Editing a nanobody against a DUF1840 domain-containing protein

The surface covered by this nanobody was a patch of strands and neighbouring loops on a DUF1840 domain-containing protein from Pseudomonadota. It mixed charged side chains with small and hydrophobic ones. All structures and outcomes here were computed, so they are predictions of binding rather than measurements.

Target sequence: MLVRFDSKVGAFSMFEKDARTMIKLMGHSDTIPGAILGADVEKTLQTFQTSLNEVAKQETQDRSTKSDDEEAEESVSVNRRAYPMLELLKKAAKHTETVMWDFDEKLV

Starting nanobody: QVQLQESGGGLVQAGGSLRLSCAVSGITVSSATNYWYRQAPGKQRELVAIISRSGFALYADSAKGRFTISRDNTKNTVYLQMDNLKPEDTAVYYCNAWRSITDYWGQGTQVTVSS

Here is the predicted structure of the unmutated complex.
Amino acid sequence: MLVRFDSKVGAFSMFEKDARTMIKLMGHSDTIPGAILGADVEKTLQTFQTSLNEVAKQETQDRSTKSDDEEAEESVSVNRRAYPMLELLKKAAKHTETVMWDFDEKLV
Amino acid sequence: QVQLQESGGGLVQAGGSLRLSCAVSGITVSSATNYWYRQAPGKQRELVAIISRSGFALYADSAKGRFTISRDNTKNTVYLQMDNLKPEDTAVYYCNAWRSITDYWGQGTQVTVSS
């Protein structure tokens, strides 16, 4: 199923598995539907960035113990998949806009 | 042409209740995320409540436990039930519909809560 992240500053969708990963990286319980109020978005952005840095550190360590070519060919990193969420959180923090998420009914 | 028309405002005593209505025409109300905002004199407009397209409701801290946002899809109308009203709730209340990249705003309805 697709999950839509929606705000007055932008929107995007992603598959449920990736969406739940993004929600956990924000420091939120991975409940759907859910929201981050505009007043809380700056703190959430900082948490998300910290989480992404920790994930990147683990992915770098994993690659140094395996062939970089094989690992790079088989997966897309969490940091690359997180880019739309990072950009949405940045805009929402700048404008103090609430971010909400829910299952995207159009594809069900 | 999309139009939002608020109604149900007025003067009420502290502890009283009002129900605001936002009649929507030109779009299906469930195709948008619907908001209630309020603005008191000399203050910035502030969020009160949101209802998502699927019916998930979210409230600002000032509204939790006292206000309820709802939607009637057959009447194409969004409501704000306001209970246990306080003088600090005095404001012009605006409904808003957000659909894709477009904001639609009502003209506002005055709510005045006397002590």

Numbering is sequential along each chain and follows no antibody scheme. At the start, the binder's Tyr35, Tyr37, Asn96, Trp98 and Asp103 surrounded the target's Lys8, in a loop. The binder's Ile50, Phe56 and Leu58 lay against the target's Pro33, Gly34, Ala35, Leu37, Thr98 and Met100. Every edit below was to the binder, and each step was compared with the working design, meaning the best one up to then.

Step 1 changed Phe56 to Tyr in CDR2 and Asp103 to Leu in CDR3, and the pair was computed to bind more weakly. Phe56 had rested on the target's Pro33 and Gly34, and Asp103 had formed a salt bridge with the target's Lys8. The variant had no reliable pose. Leucine cannot pair with a charge and tyrosine adds a polar hydroxyl, so either could have been responsible. Both were dropped.

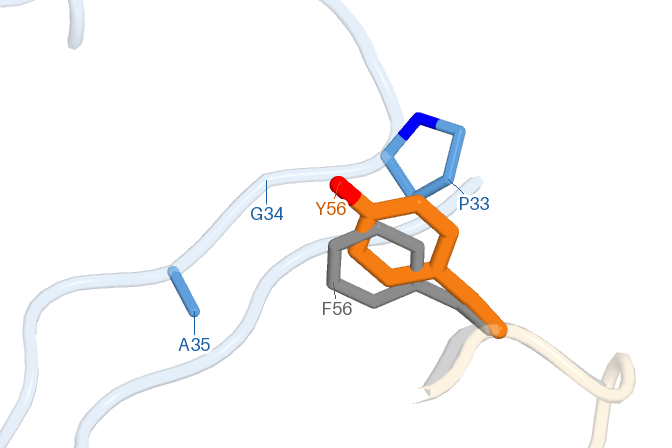
Phe56 to Tyr, laid onto the earlier pose by the target's Pro33, Gly34 and Ala35, with the old side chain gray, the new one orange and target residues blue. Throughout, dashed lines are the polar contacts of just the one model drawn; a bond that most other predictions lack is treated as absent in the text.

Step 2 changed Leu58 to Val in CDR2, and predicted binding improved greatly. Valine packed against the target's Ala35 and Leu37, just as leucine had, so the contacts alone did not explain the gain. Possibly the shorter, beta-branched side chain fitted with less crowding or steadied its own strand. This became the working design.

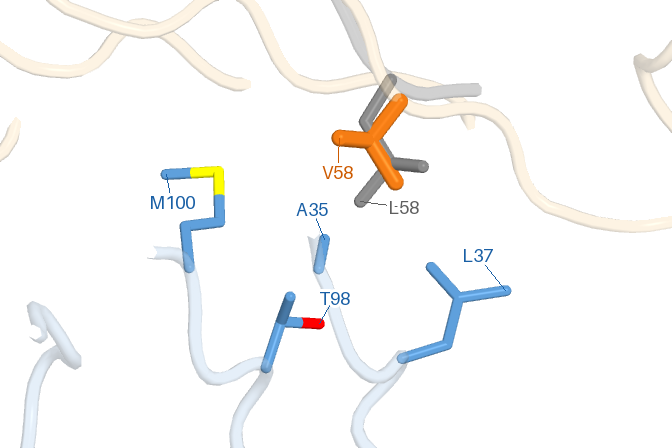
Leu58 to Val beside the target's Ala35, Leu37, Thr98 and Met100.

Step 3 changed Phe56 to Leu, which proved far inferior to the working design in predicted binding. Leucine still reached the target's Pro33 and Gly34. Glycine has no side chain, and a flat ring can cover its exposed backbone and the adjoining proline in a way that a branched group probably cannot. Phe56 stayed.

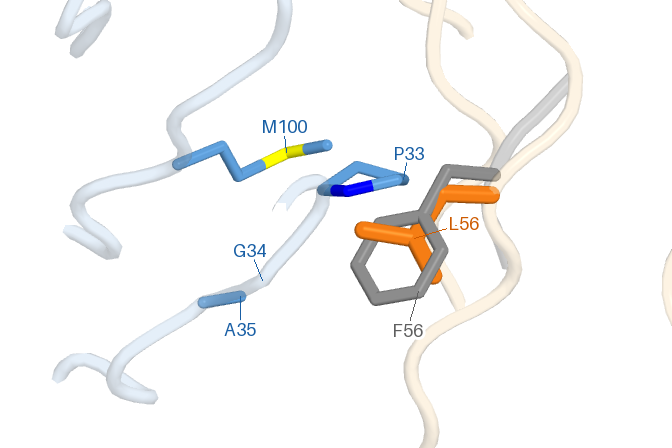
Phe56 to Leu beside the target's Pro33, Gly34, Ala35 and Met100.

Step 4 combined Thr33 to Ile in CDR1 with Phe56 to Leu, and under these edits modelled binding was much worse. Thr33 had only grazed the target's Met100, whereas isoleucine packed on the target's Asp6. The binder's Ser52 and the backbone of its Ser54 also gained hydrogen bonds to the target's Asp102. Leu56 again met the target's Pro33 and Gly34, and the extra contacts apparently could not make up for the missing ring. Neither edit was kept.

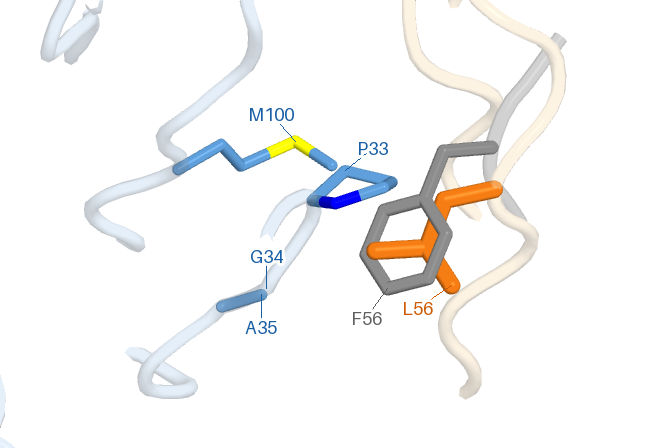
Phe56 to Leu in the double variant, with the target's Pro33, Gly34, Ala35 and Met100.

Step 5 changed Asn96 to Tyr in CDR3, and the calculation gave much weaker binding. Asparagine had hydrogen-bonded to the target's Lys8, but with tyrosine there was no convincing placement of the nanobody. A large ring probably overfilled the space around the lysine, even though its hydroxyl could in principle accept a hydrogen bond. Asn96 remained.

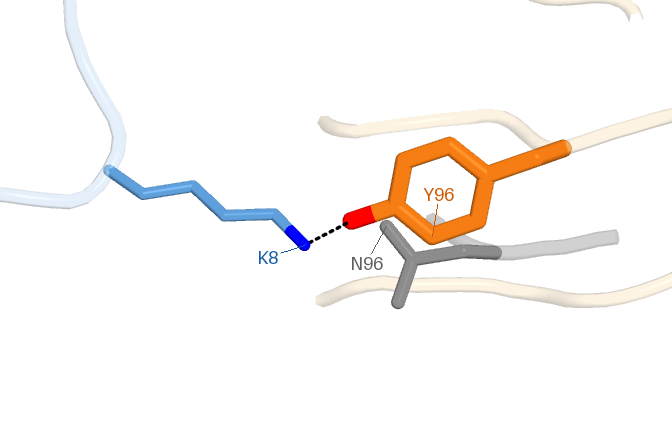
Asn96 to Tyr next to the target's Lys8.

Step 6 changed Phe56 to Met and Asp103 to Asn, and expected binding deteriorated sharply. Methionine still lay on the target's Pro33 and Gly34, the salt bridge to the target's Lys8 became a neutral hydrogen bond, and the binder shifted on the surface. Losing the ring, the charge or both could account for this. The pair was discarded.

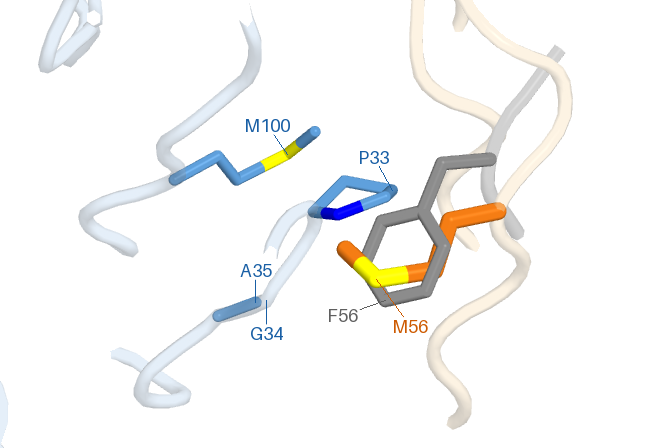
Phe56 to Met beside the target's Pro33, Gly34, Ala35 and Met100.

Step 7 changed Tyr59 to Gly in CDR2 and Asp103 to Gln, and the variant was predicted to be far inferior. Tyr59 had only brushed the target's Leu37, while Asp103 had paired with the target's Lys8. No trustworthy pose emerged. Glutamine removed the charge, and glycine may have loosened the strand carrying the binder's Val58, but the effects could not be separated. Neither edit went forward.

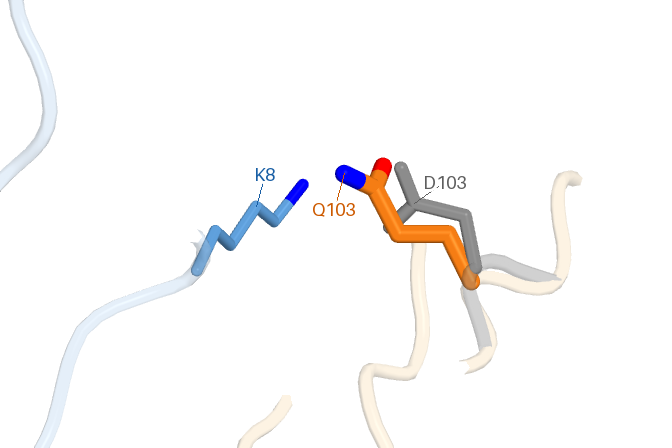
Asp103 to Gln, laid onto the earlier pose near the target's Lys8.

Step 8 changed Asp103 to Ser alone, and predicted binding was worse. The salt bridge disappeared, and the short, neutral serine hardly reached the target's Lys8. With no second edit involved, this was direct evidence that the aspartate contributed, most likely through its charge. Asp103 was retained.

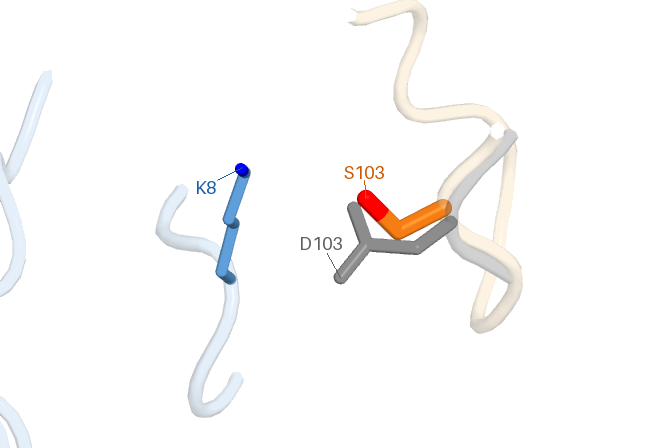
Asp103 to Ser near the target's Lys8.

Step 9 changed Tyr35 to Ile in CDR1 and Asp103 to Glu, and computed binding was essentially unaltered. Tyrosine had packed on the target's Lys8, which isoleucine scarcely touched. Glutamate kept the salt bridge and also packed against the lysine, while the binder's Trp98 gained packing on the target's Asp6 and Ser7. Keeping the acid probably helped, and the new packing may have offset the lost ring. The working design stood.

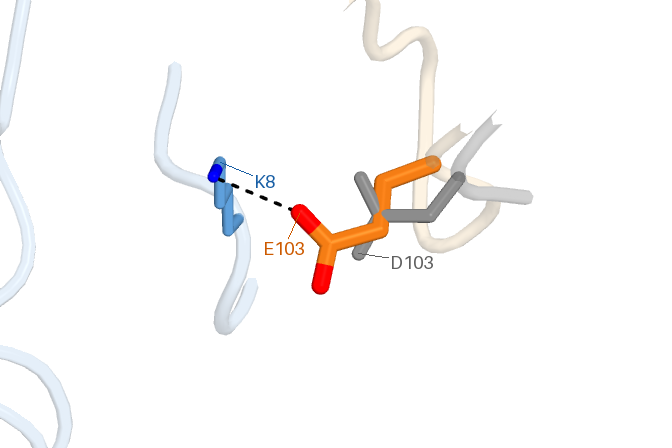
Asp103 to Glu next to the target's Lys8.

Step 10 changed Arg53 to Phe in CDR2, and predicted binding fell steeply. Arg53 had sat close to the target's Arg4, a like charge that might look worth removing, yet the variant could not be placed with any confidence. The target's Asp6 also lay nearby, so arginine may have suited this charged strand better than a hydrophobic ring did. Arg53 stayed.

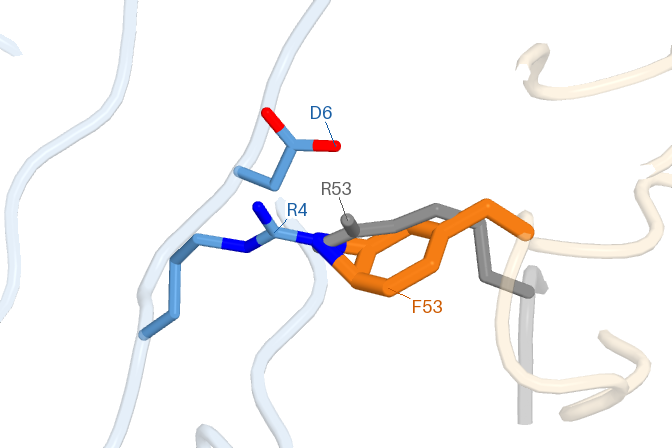
Arg53 to Phe near the target's Arg4 and Asp6.

Step 11 changed Thr33 to Trp, and against the working design its modelled binding was far poorer. Threonine had made only glancing contact with the target's Met100, and tryptophan left the docking uncertain. A light contact need not mean spare room, and the indole was probably too large here. The edit was dropped.

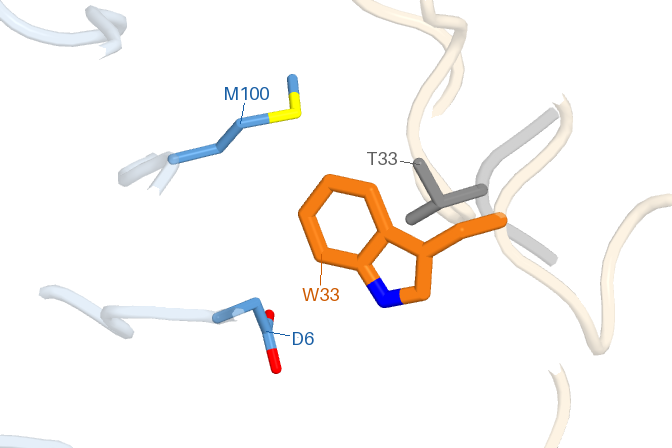
Thr33 to Trp near the target's Asp6 and Met100.

Step 12 changed Ser54 to Asn in CDR2, which left predicted binding about the same. Both side chains hydrogen-bonded to the target's Asp102, on a strand. A short amide can donate to a carboxylate much as a hydroxyl does, which would explain the tolerance. The working design kept serine.

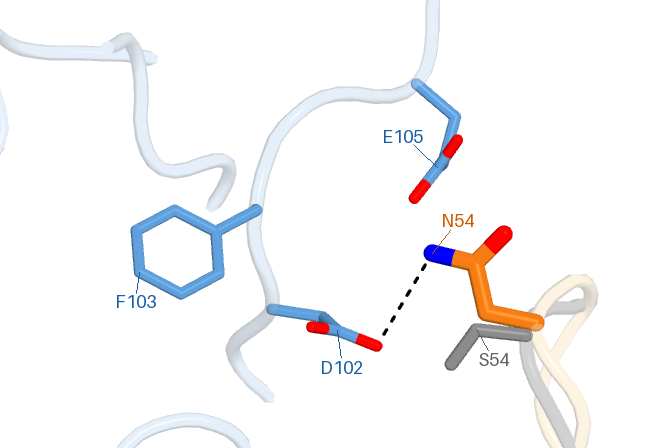
Ser54 to Asn by the target's Asp102, Phe103 and Glu105.

Step 13 changed Ile50 to Arg in CDR2 and Trp98 to Ile in CDR3, and much weaker binding was computed. Ile50 had packed on the target's Thr98 and Met100, and the binder's Trp98 on the target's Lys8. The variant had no dependable pose. Either a charge pushed into a largely nonpolar contact or the loss of the ring alongside the lysine could have done this. Both edits were set aside.

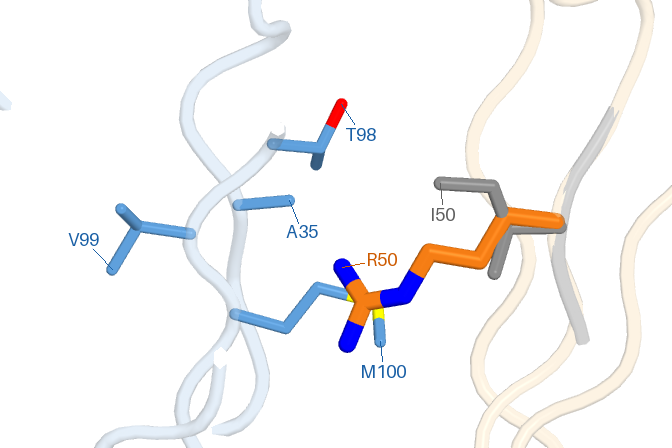
Ile50 to Arg, laid onto the earlier pose by the target's Ala35, Thr98, Val99 and Met100.

Step 14 changed Asn96 to Phe, and expected binding worsened greatly. Phenylalanine could not replace asparagine's hydrogen bond to the target's Lys8, and the binding arrangement was unresolved. Together with the tyrosine result, this suggested that the position had little room for an aromatic ring, with or without a hydroxyl. Asn96 was kept.

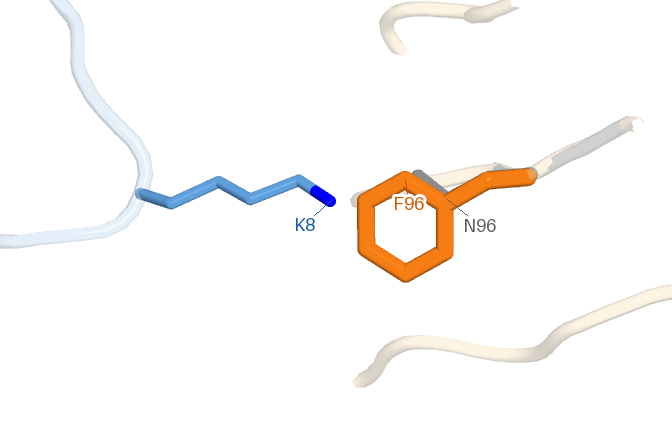
Asn96 to Phe, laid onto the earlier pose near the target's Lys8.

Step 15 changed Thr33 to Ile and, in CDR3, Ile101 to Asp, and the variant was superior in predicted binding. Isoleucine exchanged threonine's faint contact with the target's Met100 for packing on the target's Asp6. Position 101 had no steady contact with the target before or after. The new packing may have helped, but so may an effect of aspartate on the loop or the overall charge, and neither edit was tested alone. Both entered the working design.

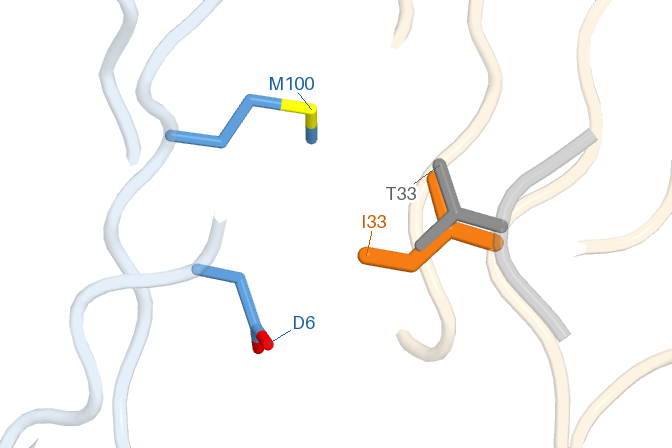
Thr33 to Ile by the target's Asp6 and Met100.

Step 16 changed Tyr35 to His and Ser54 to Gln, and under this pair modelled binding was much worse. Histidine still packed on the target's Lys8. Glutamine lost serine's hydrogen bond to the target's Asp102, instead lying against that residue and bonding to the backbone of the target's Phe103. It may have been too long where serine and asparagine fitted, although histidine could also have been at fault. Neither was adopted.

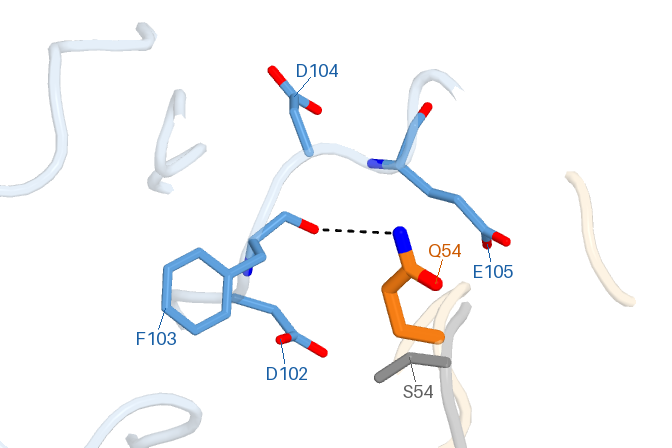
Ser54 to Gln by the target's Asp102, Phe103, Asp104 and Glu105.

Step 17 changed Asn34 to Ile in CDR1, with little change in computed binding. Neither side chain made a lasting contact with the target, which probably explains why a polar-to-hydrophobic swap mattered so little. Asn34 stayed.

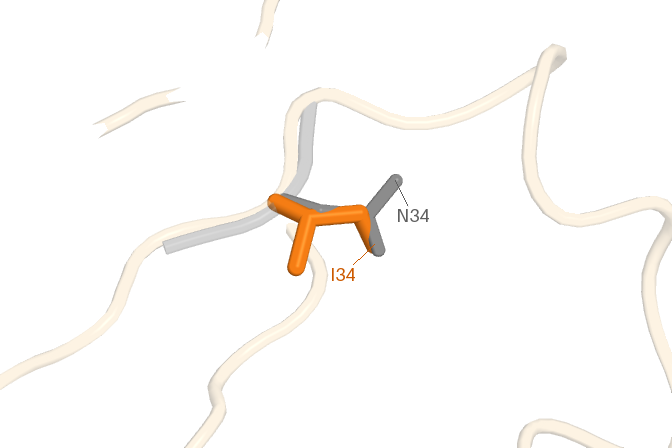
Asn34 to Ile, with no target residue close enough to be drawn.

Step 18 changed Ile33 to Val and, in CDR2, Ser52 to Thr, and predicted binding held roughly steady. Valine packed on the target's Met100 in place of Asp6. Serine had lightly touched the target's Met100 and Asp102, threonine only Met100, and the binder's Val58 lost its packing on the target's Leu37. The changes may have balanced, and contact between position 33 and the target's Asp6 did not seem essential. The working design was unchanged.

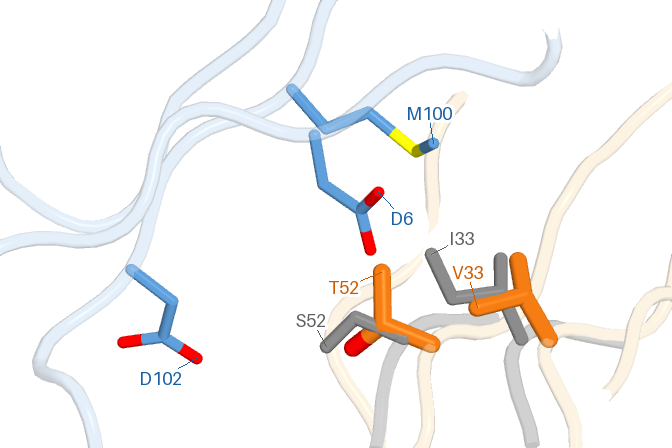
Ile33 to Val and Ser52 to Thr near the target's Asp6, Met100 and Asp102.

The best design overall came from step 15 and carried Thr33 to Ile, Leu58 to Val and Ile101 to Asp. It was predicted to bind far better than the start, with a confidently modelled interface. In it, the binder's Arg53 formed a salt bridge with the target's Asp6 while remaining near the target's Arg4.

Final nanobody: QVQLQESGGGLVQAGGSLRLSCAVSGITVSSAINYWYRQAPGKQRELVAIISRSGFAVYADSAKGRFTISRDNTKNTVYLQMDNLKPEDTAVYYCNAWRSDTDYWGQGTQVTVSS

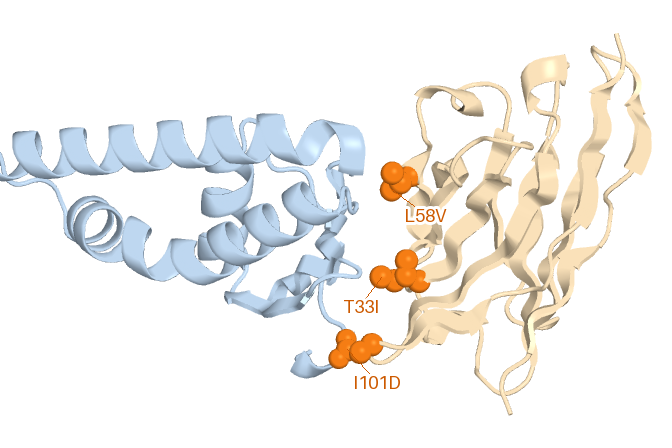
The whole final complex, with the target pale blue, the binder pale orange and side chains that differ from the start as orange spheres.

Taken together, the predictions favored surrounding the target's Lys8 with an acid at binder position 103, the compact hydrogen-bonding Asn96, and Tyr35, Tyr37 and Trp98. Tyr37 was never varied, and the other two rings changed only in paired edits. Across the target's Pro33, Gly34, Ala35 and Leu37, they favored the flat Phe56 and the small Val58, with Ile50 on the target's Thr98 and Met100. Along the charged strands, they favored Arg53 near the target's Asp6, serine or asparagine at 54 for the target's Asp102, and a modest branched side chain at 33. The edits to avoid, by these predictions, were aromatic rings at binder positions 33, 53 and 96, a nonaromatic residue at 56, and loss of the negative charge at 103.